# Mutating an antibody against a Bacteroidota UPF0102 protein

The target is UPF0102 protein SAMN05216323_106718, from Bacteroidota.

Target sequence: MDARFELGKVGEAKALEFLVANHFEILETNWLHGHKELDIVARKDGLIHVVEVKTRASAYHEEPKEAVNRRKQKNIVEAADAFIVKHKLLEEVQFDIVSIVIEPVTGKMELEYIPDAFYPGL

Starting antibody Fv, with heavy (HC) and light (LC) chains each numbered sequentially: VH: EVQLQQSGPELVKPGASVKISCKTSGYTSKNYLMYWVKQSLGKSLEWIGGNEADTGKTTYKQFFKGKATLTVDKSSSTAYMELRSLTSEDSAVYYCARFEFLDFQNKFFWGQGTSVTVSS VL: DIVMTQSQKFMSTSVGDRVSVTCKSSQNVRFLVAWYQQKPGQSPKALIYSASNRYSGVPDHFTGSGSGTDFTLTISNVQSADLAEYFCQQYVKRPFTFGGGTKLEIK

This is the structural model for those sequences.
């Protein structure tokens, strides 16, 4: 199994555990709309949270929270709009990032939750 | 390391109340869940409710609303569960549990259990 | 509430055998399933989290698998010390419900 693929799976599971522990209601995971994917959709305090999960090994130079480029952001926003319409949701949508860095030798994890990380823009 | 010590066994009459304590030694973190579990003789584990120790937010399984009251005293690192209006159906072992989920995935702790016996 | 069903309440096996304990949820619980071992007179001990990850110190002959609604705890090369009751739990949505338990007996 590709080590990068396994790292992503661990990161997604940890993000779900974090969100549930913080009283988010999980609405969907890995939701597909065309070729676009929403990692996690959750609800808390009257908001719909669309959460992108970024997982990196600690030896990597780039920070995971910085890896959501404008094209990815646009795709996430479009998929989120489709999700809202399909499920007839009325709440405002907030786009968040859960950034996870894993030390490969020790397995130590560091998780940063970045609320309101990007906006739908033109 | 982290240990959860529960108060001792309770033998009580129907209609009474009991308050079970769960003291955490040596550790405080805001990234954990504390919850309570009921286990009646010969039955499964039932999740009662939980506290977020930092905020005090409490969630109950619907059946236990009005039966159980969960509180935390931060100054003594002690969580409490009060059970009121006891009946024989409340006779069980009650556990507190603590799950720390951020740094390492292997930080879980259970108390030793508190036996509550309701008899006339 | 999400119902967790362990259809086998009792299982009998021999030392060295392989046994599988099953758990089915009434709703999609993703990967957020834990497995516990409880020996008589003891508190539950967590074995598995996130369906397949062993807690530190848990022997590698315990293996968790599954996702969505169907989950399995496999005990390979069963030891006499594995005599216990085994419970699954979902923790995707409060209340974090448990399965009814499976008692493993060693011949």
């Amino acid at each position: 199994m590709d080590a990068r693929f396994e790292l992503g799976k661990v990161g997604e599971a940890k993000a779900l555990e974090f969100l549930v522990a913080n009283h988010f209601e999980i609405l969907e995971t890995n939701w597909l709309h065309g070729h676009k994917e929403l990692d996690i959709v959750a609800r808390k305090d009257g908001l719909i949270h669309v959460v992108e999960v970024k997982t990196r090994a600690s030896a990597y130079h780039e920070e995971p929270k910085e890896a959501v480029n404008r094209r990815k952001q646009k795709n996430i926003v479009e998929a989120a709009d489709a999700f809202i319409v399909k499920h007839k949701l009325l709440e405002e949508v907030q786009f968040d990032i859960v950034s996870i860095v894993i030390e490969p030798v020790t397995g130590k994890m560091e998780l940063e939750y970045i609320p309101d990380a990007f906006y739908p823009g033109l | 390391e982290v240990q959860l010590q529960q108060s001792g066994p309770e033998l009580v009459k129907p209609g009474a109340s009991v308050k079970i304590s769960c003291k955490t030694s040596g550790y405080t973190s805001k990234n954990y869940l504390m919850y309570w579990v009921k286990q009646s003789l010969g039955k499964s584990l039932e999740w009662i409710g939980g506290n977020e120790a930092d905020t005090g937010k409490t969630t109950y399984k619907q059946f236990f609303k009005g039966k159980a009251t969960l509180t935390v005293d931060k100054s003594s690192s002690t969580a409490y569960m009060e059970l009121r209006s006891l009946t024989s159906e409340d006779s069980a072992v009650y556990y507190c549990a603590r799950f720390e989920f951020l740094d390492f995935q292997n930080k879980f702790f259970w108390g030793q259990g508190t036996s509550v016996t309701v008899s006339s | 509430d999400i119902v967790m069903t362990q259809s086998q309440k009792f299982m009998s096996t021999s030392v060295g055998d392989r046994v599988s304990v099953t758990c089915k949820s009434s709703q999609n619980v993703r990967f957020l399933v834990a497995w516990y071992q409880q020996k008589p007179g003891q508190s539950p001990k967590a074995l598995i989290y996130s369906a397949s990850n062993r807690y530190s110190g848990v022997p590698d002959h315990f293996t968790g698998s599954g996702s969505g609604t169907d989950f399995t705890l496999t005990i390979s090369n069963v030891q006499s010390a594995d005599l216990a009751e085994y419970f699954c739990q979902q923790y995707v949505k409060r209340p974090f419900t448990f399965g009814g338990g499976t008692k493993l007996e060693i011949k």

Every structure and outcome here is a computed prediction, with no experimental measurement behind it.

## Variant 1

With E to R at HC position 52 and L to F at LC position 32, predicted affinity falls sharply. HC E52 grazes target N22 and H23, while LC L32 rests against the target helix at L16 and E17. One mutation reverses a charge and the other adds bulk, but the variant has no reliable pose to show which matters.

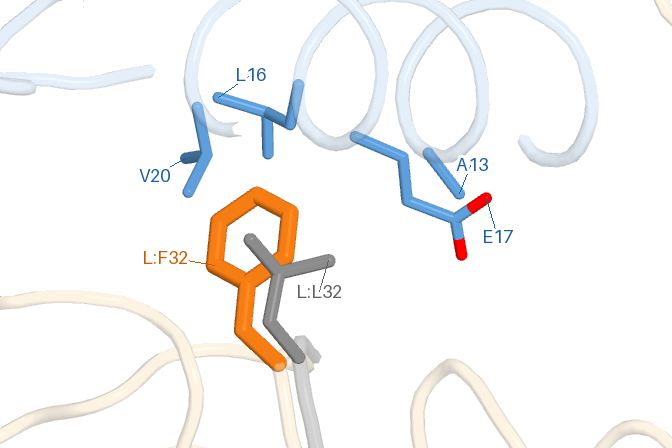
L (gray) to F (orange) at LC position 32, overlaid on the earlier pose, with target A13, L16, E17 and V20 in blue. Only one of the repeated predictions is pictured each time, with dashes for its possible hydrogen bonds; the text counts only contacts that most of the models share.

## Variant 2

Once K to D at HC position 57, F to Y at HC position 101 and R to K at LC position 94 are made, the modelled grip is far looser than the running best's. HC K57 originally meets target H23, HC F101 covers target F18 and A21, and LC R94 hydrogen-bonds to target V20's backbone. Lysine keeps arginine's charge but has less reach, so even that conservative mutation could contribute.

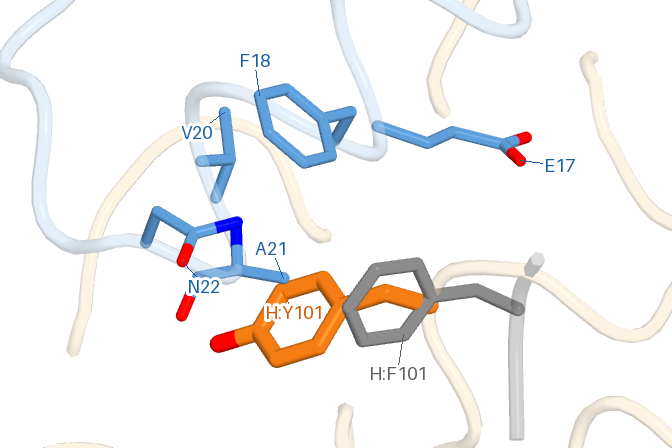
F to Y at HC position 101, overlaid on the earlier pose near target F18 and A21.

## Variant 3

F to M at HC position 101, S to A at LC position 50 and R to N at LC position 94 give a large predicted regression. They remove the ring against target F18, the hydroxyl bonding to target E17 and the long side chain reaching target V20. Their individual effects cannot be separated here.

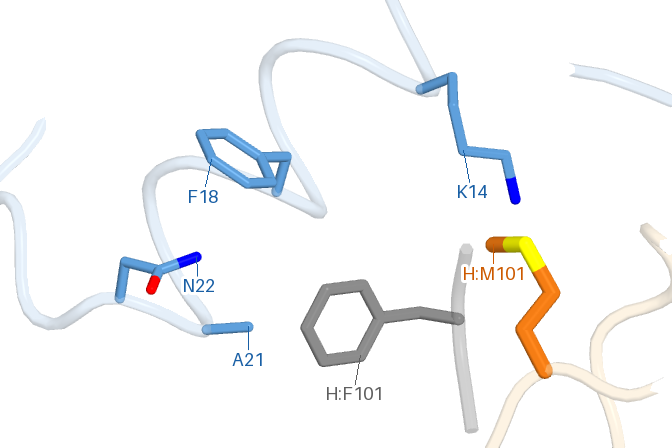
F to M at HC position 101, overlaid on the earlier pose near target F18 and A21.

## Variant 4

Predicted binding with F to Y at HC position 101 and L to G at LC position 32 worsens greatly. Both original residues lie against the target helix. Tyrosine adds a polar group near the nonpolar target F18 and A21, while glycine may leave a gap over target L16.

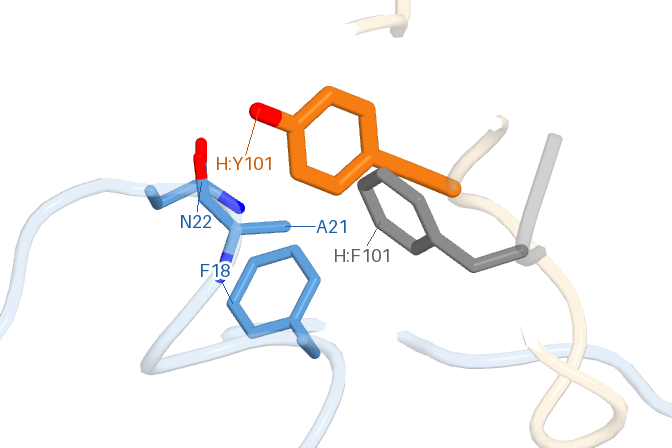
F to Y at HC position 101, overlaid on the earlier pose beside target F18, A21 and N22.

## Variant 5

The variant with L to M at HC position 33, T to D at HC position 59 and V to A at LC position 92 is predicted to bind far less strongly than the running best. HC L33 sits against target A21, HC T59 skims target H23, and LC V92 meets target I26. Shrinking the valine may sacrifice hydrophobic contact, though the new arrangement is uncertain.

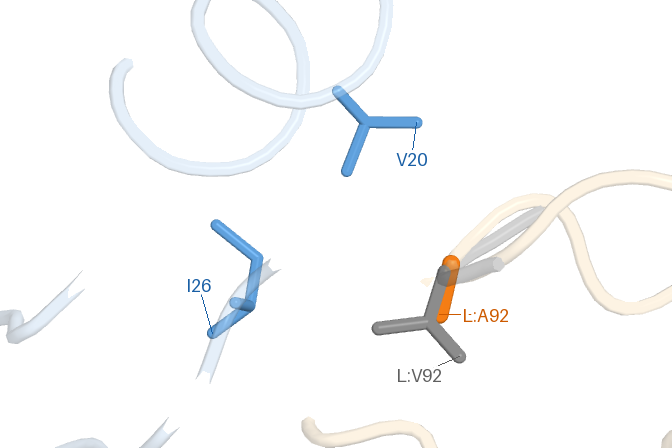
V to A at LC position 92, with target V20 and I26.

## Variant 6

With L to V at HC position 33, D to M at HC position 103 and Y to W at LC position 91, the computed interface is much poorer. HC D103 only brushes target M109. The other sites have more to lose: valine may fall short of target A21, and tryptophan lacks the hydroxyl that LC Y91 offers target E17.

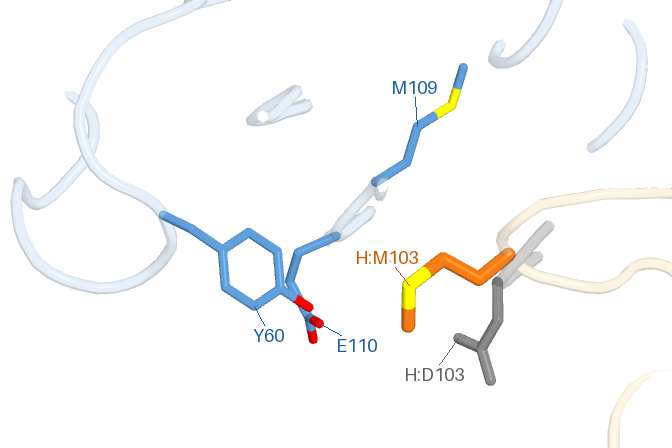
D to M at HC position 103, with target Y60, M109 and E110.

## Variant 7

With F to Y at HC position 104 and S to A at LC position 50, predicted affinity rises. HC F104 contacts target G107 and K108, whereas the tyrosine keeps only G107. LC A50 gives up serine's hydrogen bond to target E17 and just grazes that residue and A13.

These contacts do not explain the gain, but they suggest that the serine's bond is dispensable. Both mutations carry forward into the new running best.

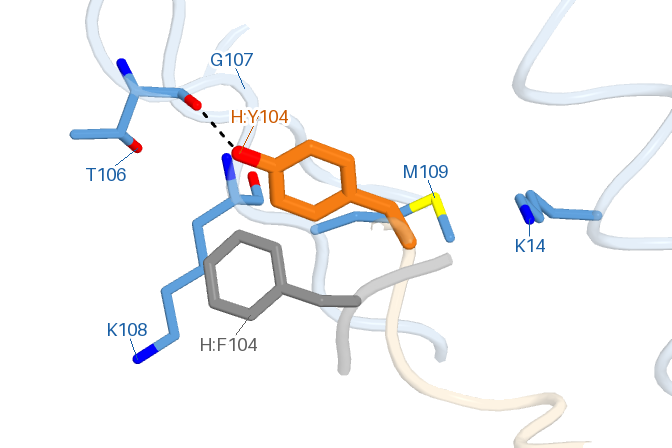
F to Y at HC position 104, with target K14, G107, K108 and M109.

## Variant 8

Once the LC receives S to G at position 52, N to S at position 53 and Y to W at position 91, its expected grip loosens dramatically. LC S52 and N53 scarcely reach target K9 and V10. The tryptophan is shared with variant 6, hinting that its larger ring fits poorly near target E17.

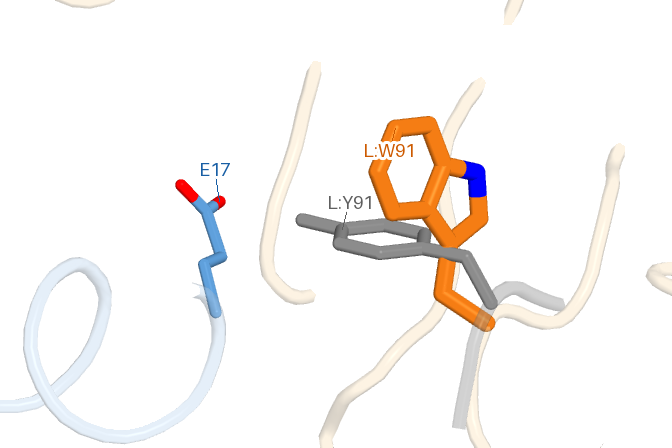
Y to W at LC position 91, overlaid on the earlier pose beside target E17.

## Variant 9

Y to F at HC position 104, R to Y at LC position 30 and L to F at LC position 32 give a large predicted improvement on the running best.

The pose shifts. HC F104 leaves the tyrosine's spot by target G107 to lie along the target strand at M109, E110 and L111, with a backbone hydrogen bond to target K14. LC Y30 surrenders arginine's salt bridge to target E28, but keeps the contact with target T29 and the bond to target L27's backbone, and adds target I26. LC F32 extends leucine's contact with target L16 to E17 and V20.

Elsewhere, HC N31, E52 and F99 pick up target N22, H23 and V20, respectively. HC L33 and F101 release target A21, and HC K57 leaves target H23.

Broad rings plausibly cover these partly hydrophobic surfaces better, though no single mutation can take the credit. Context matters too, since LC F32 also appears in variant 1. All three mutations carry forward.

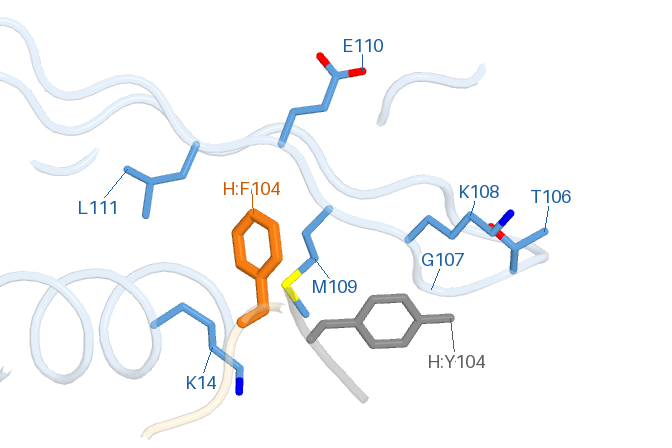
Y to F at HC position 104, with target K14, G107, M109, E110 and L111.

## Variant 10

Modelled binding with E to R at HC position 52 and R to E at LC position 94 worsens steeply. In the running best, HC E52 leans on target H23 and LC R94 hydrogen-bonds to it. Reversing both charges probably disrupts this arrangement, even though the antibody's net charge is unchanged.

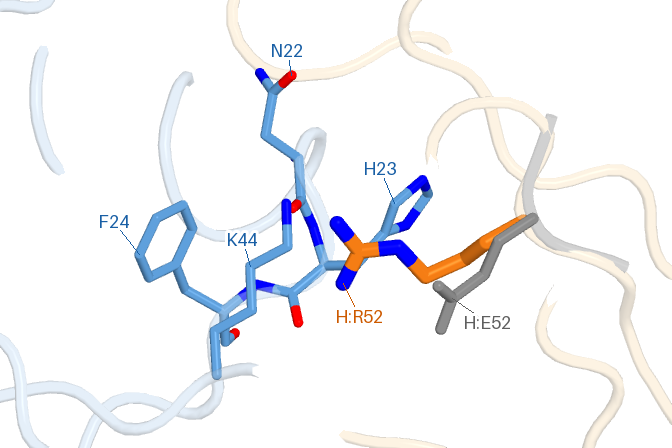
E to R at HC position 52, overlaid on the earlier pose near target N22, H23 and K44.

## Variant 11

With F to R at LC position 31 and R to N at LC position 94, the antibody is expected to bind far less strongly. LC F31 covers target A13, L16 and E17, a partly nonpolar patch that likely suits a ring better than a charge. Asparagine may be too short to preserve LC R94's bond to target H23.

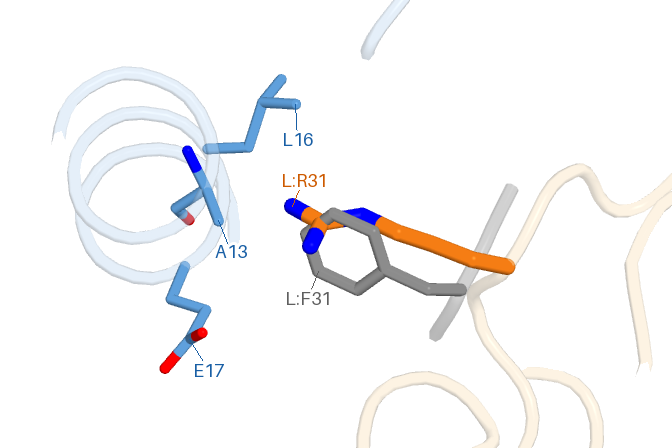
F to R at LC position 31, overlaid on the earlier pose near target A13, L16 and E17.

## Variant 12

For E to R at HC position 52 and D to N at HC position 103, the predicted interface is far worse than the running best's. HC D103 has no consistent target contact, so suspicion falls on replacing HC E52 beside target H23. Arginine may be too long or unfavorably charged there, although an indirect effect from position 103 remains possible.

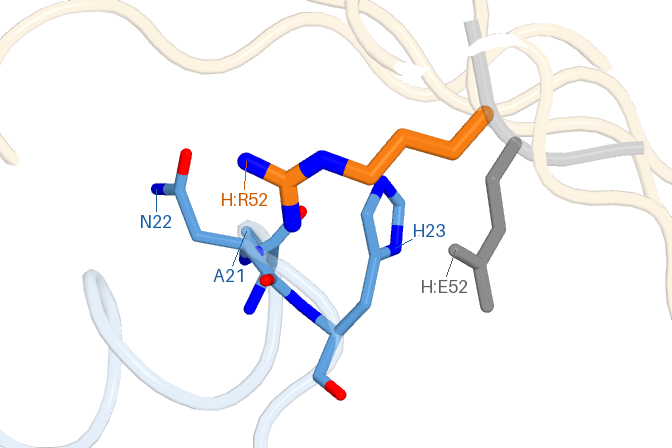
E to R at HC position 52, overlaid on the earlier pose near target A21, N22 and H23.

## Variant 13

With E to R at HC position 52, A to S at HC position 53 and A to S at LC position 50, computed affinity drops sharply. The HC and LC alanines only graze target H23 and E17, respectively. Every variant carrying HC R52 fares badly, making it the likeliest cause, though it is never tested alone.

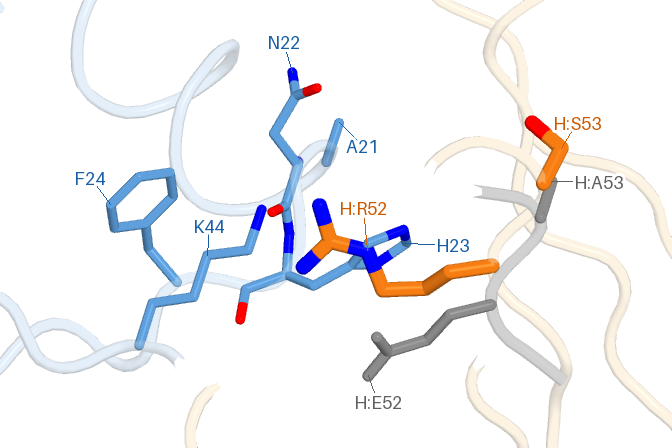
E to R at HC position 52 and A to S at HC position 53, overlaid on the earlier pose near target N22, H23 and K44.

## Variant 14

Once L to Q at HC position 102, F to G at HC position 104 and R to K at LC position 94 are made, the predicted grip is much looser. HC L102 has no stable target partner in the running best. Glycine, however, removes the ring lying along target M109 to L111 and may make the loop floppier, while lysine may miss target H23.

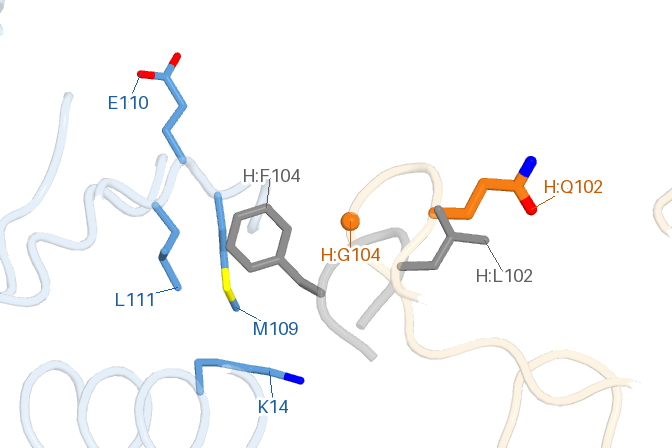
F to G at HC position 104 and L to Q at HC position 102, overlaid on the earlier pose near target K14 and M109 to L111.

## Variant 15

Y to L at LC position 30 and Y to M at LC position 91 produce a major predicted regression. LC Y30 spans target I26 and T29 and bonds to target L27's backbone, while LC Y91 now just brushes target V20. Leucine is hydrophobic but lacks tyrosine's reach and hydroxyl, which may be what this strand needs.

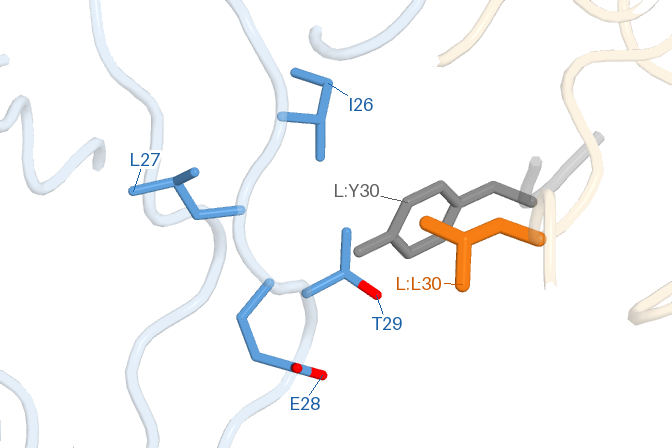
Y to L at LC position 30, overlaid on the earlier pose beside target I26 to T29.

## Variant 16

Predicted binding with N to H at HC position 31, F to L at HC position 104 and Y to P at LC position 30 worsens greatly. Histidine may disturb HC N31's hydrogen bond to target N22, and leucine offers less surface to target M109 through L111. Proline removes the ring against target I26 and could also distort its loop.

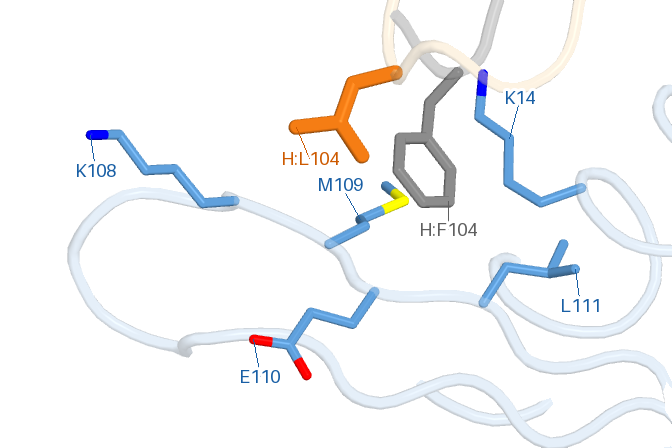
F to L at HC position 104, overlaid on the earlier pose near target K14 and M109 to L111.

## What this target wants

The overall best is variant 9, with a confidently modelled interface and far better predicted binding than the start. Its net mutations are all in the LC: R to Y at position 30, L to F at position 32 and S to A at position 50.

Final sequence: VH: EVQLQQSGPELVKPGASVKISCKTSGYTSKNYLMYWVKQSLGKSLEWIGGNEADTGKTTYKQFFKGKATLTVDKSSSTAYMELRSLTSEDSAVYYCARFEFLDFQNKFFWGQGTSVTVSS VL: DIVMTQSQKFMSTSVGDRVSVTCKSSQNVYFFVAWYQQKPGQSPKALIYAASNRYSGVPDHFTGSGSGTDFTLTISNVQSADLAEYFCQQYVKRPFTFGGGTKLEIK

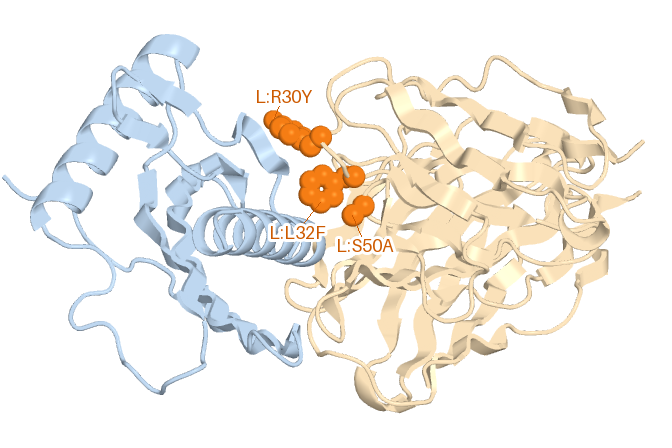
The whole final complex, with the target pale blue, the binder pale orange and side chains that differ from the start as orange spheres.

The predictions favor aromatic coverage of the target helix from A13 to A21, supplied by LC F31 and F32 and HC F99 and F101. They also favor rings on the target strands: HC F104 along M109 to L111, and LC Y30 across I26 and T29, with hydrophobic LC V92 alongside.

Around this core, the favored design uses polar side chains. HC E52, HC D54 and LC R94 surround target H23, while HC N31 and N106 hydrogen-bond to target N22 and the E17 backbone. Salt bridges join HC D54 to target K44 and LC K93 to target E25. Alanine suffices at LC position 50.

The predictions argue against arginine at HC position 52, tryptophan at LC position 91, replacing LC R94 and stripping away the interface rings. Because every variant combines mutations, these warnings are inferences from recurring patterns.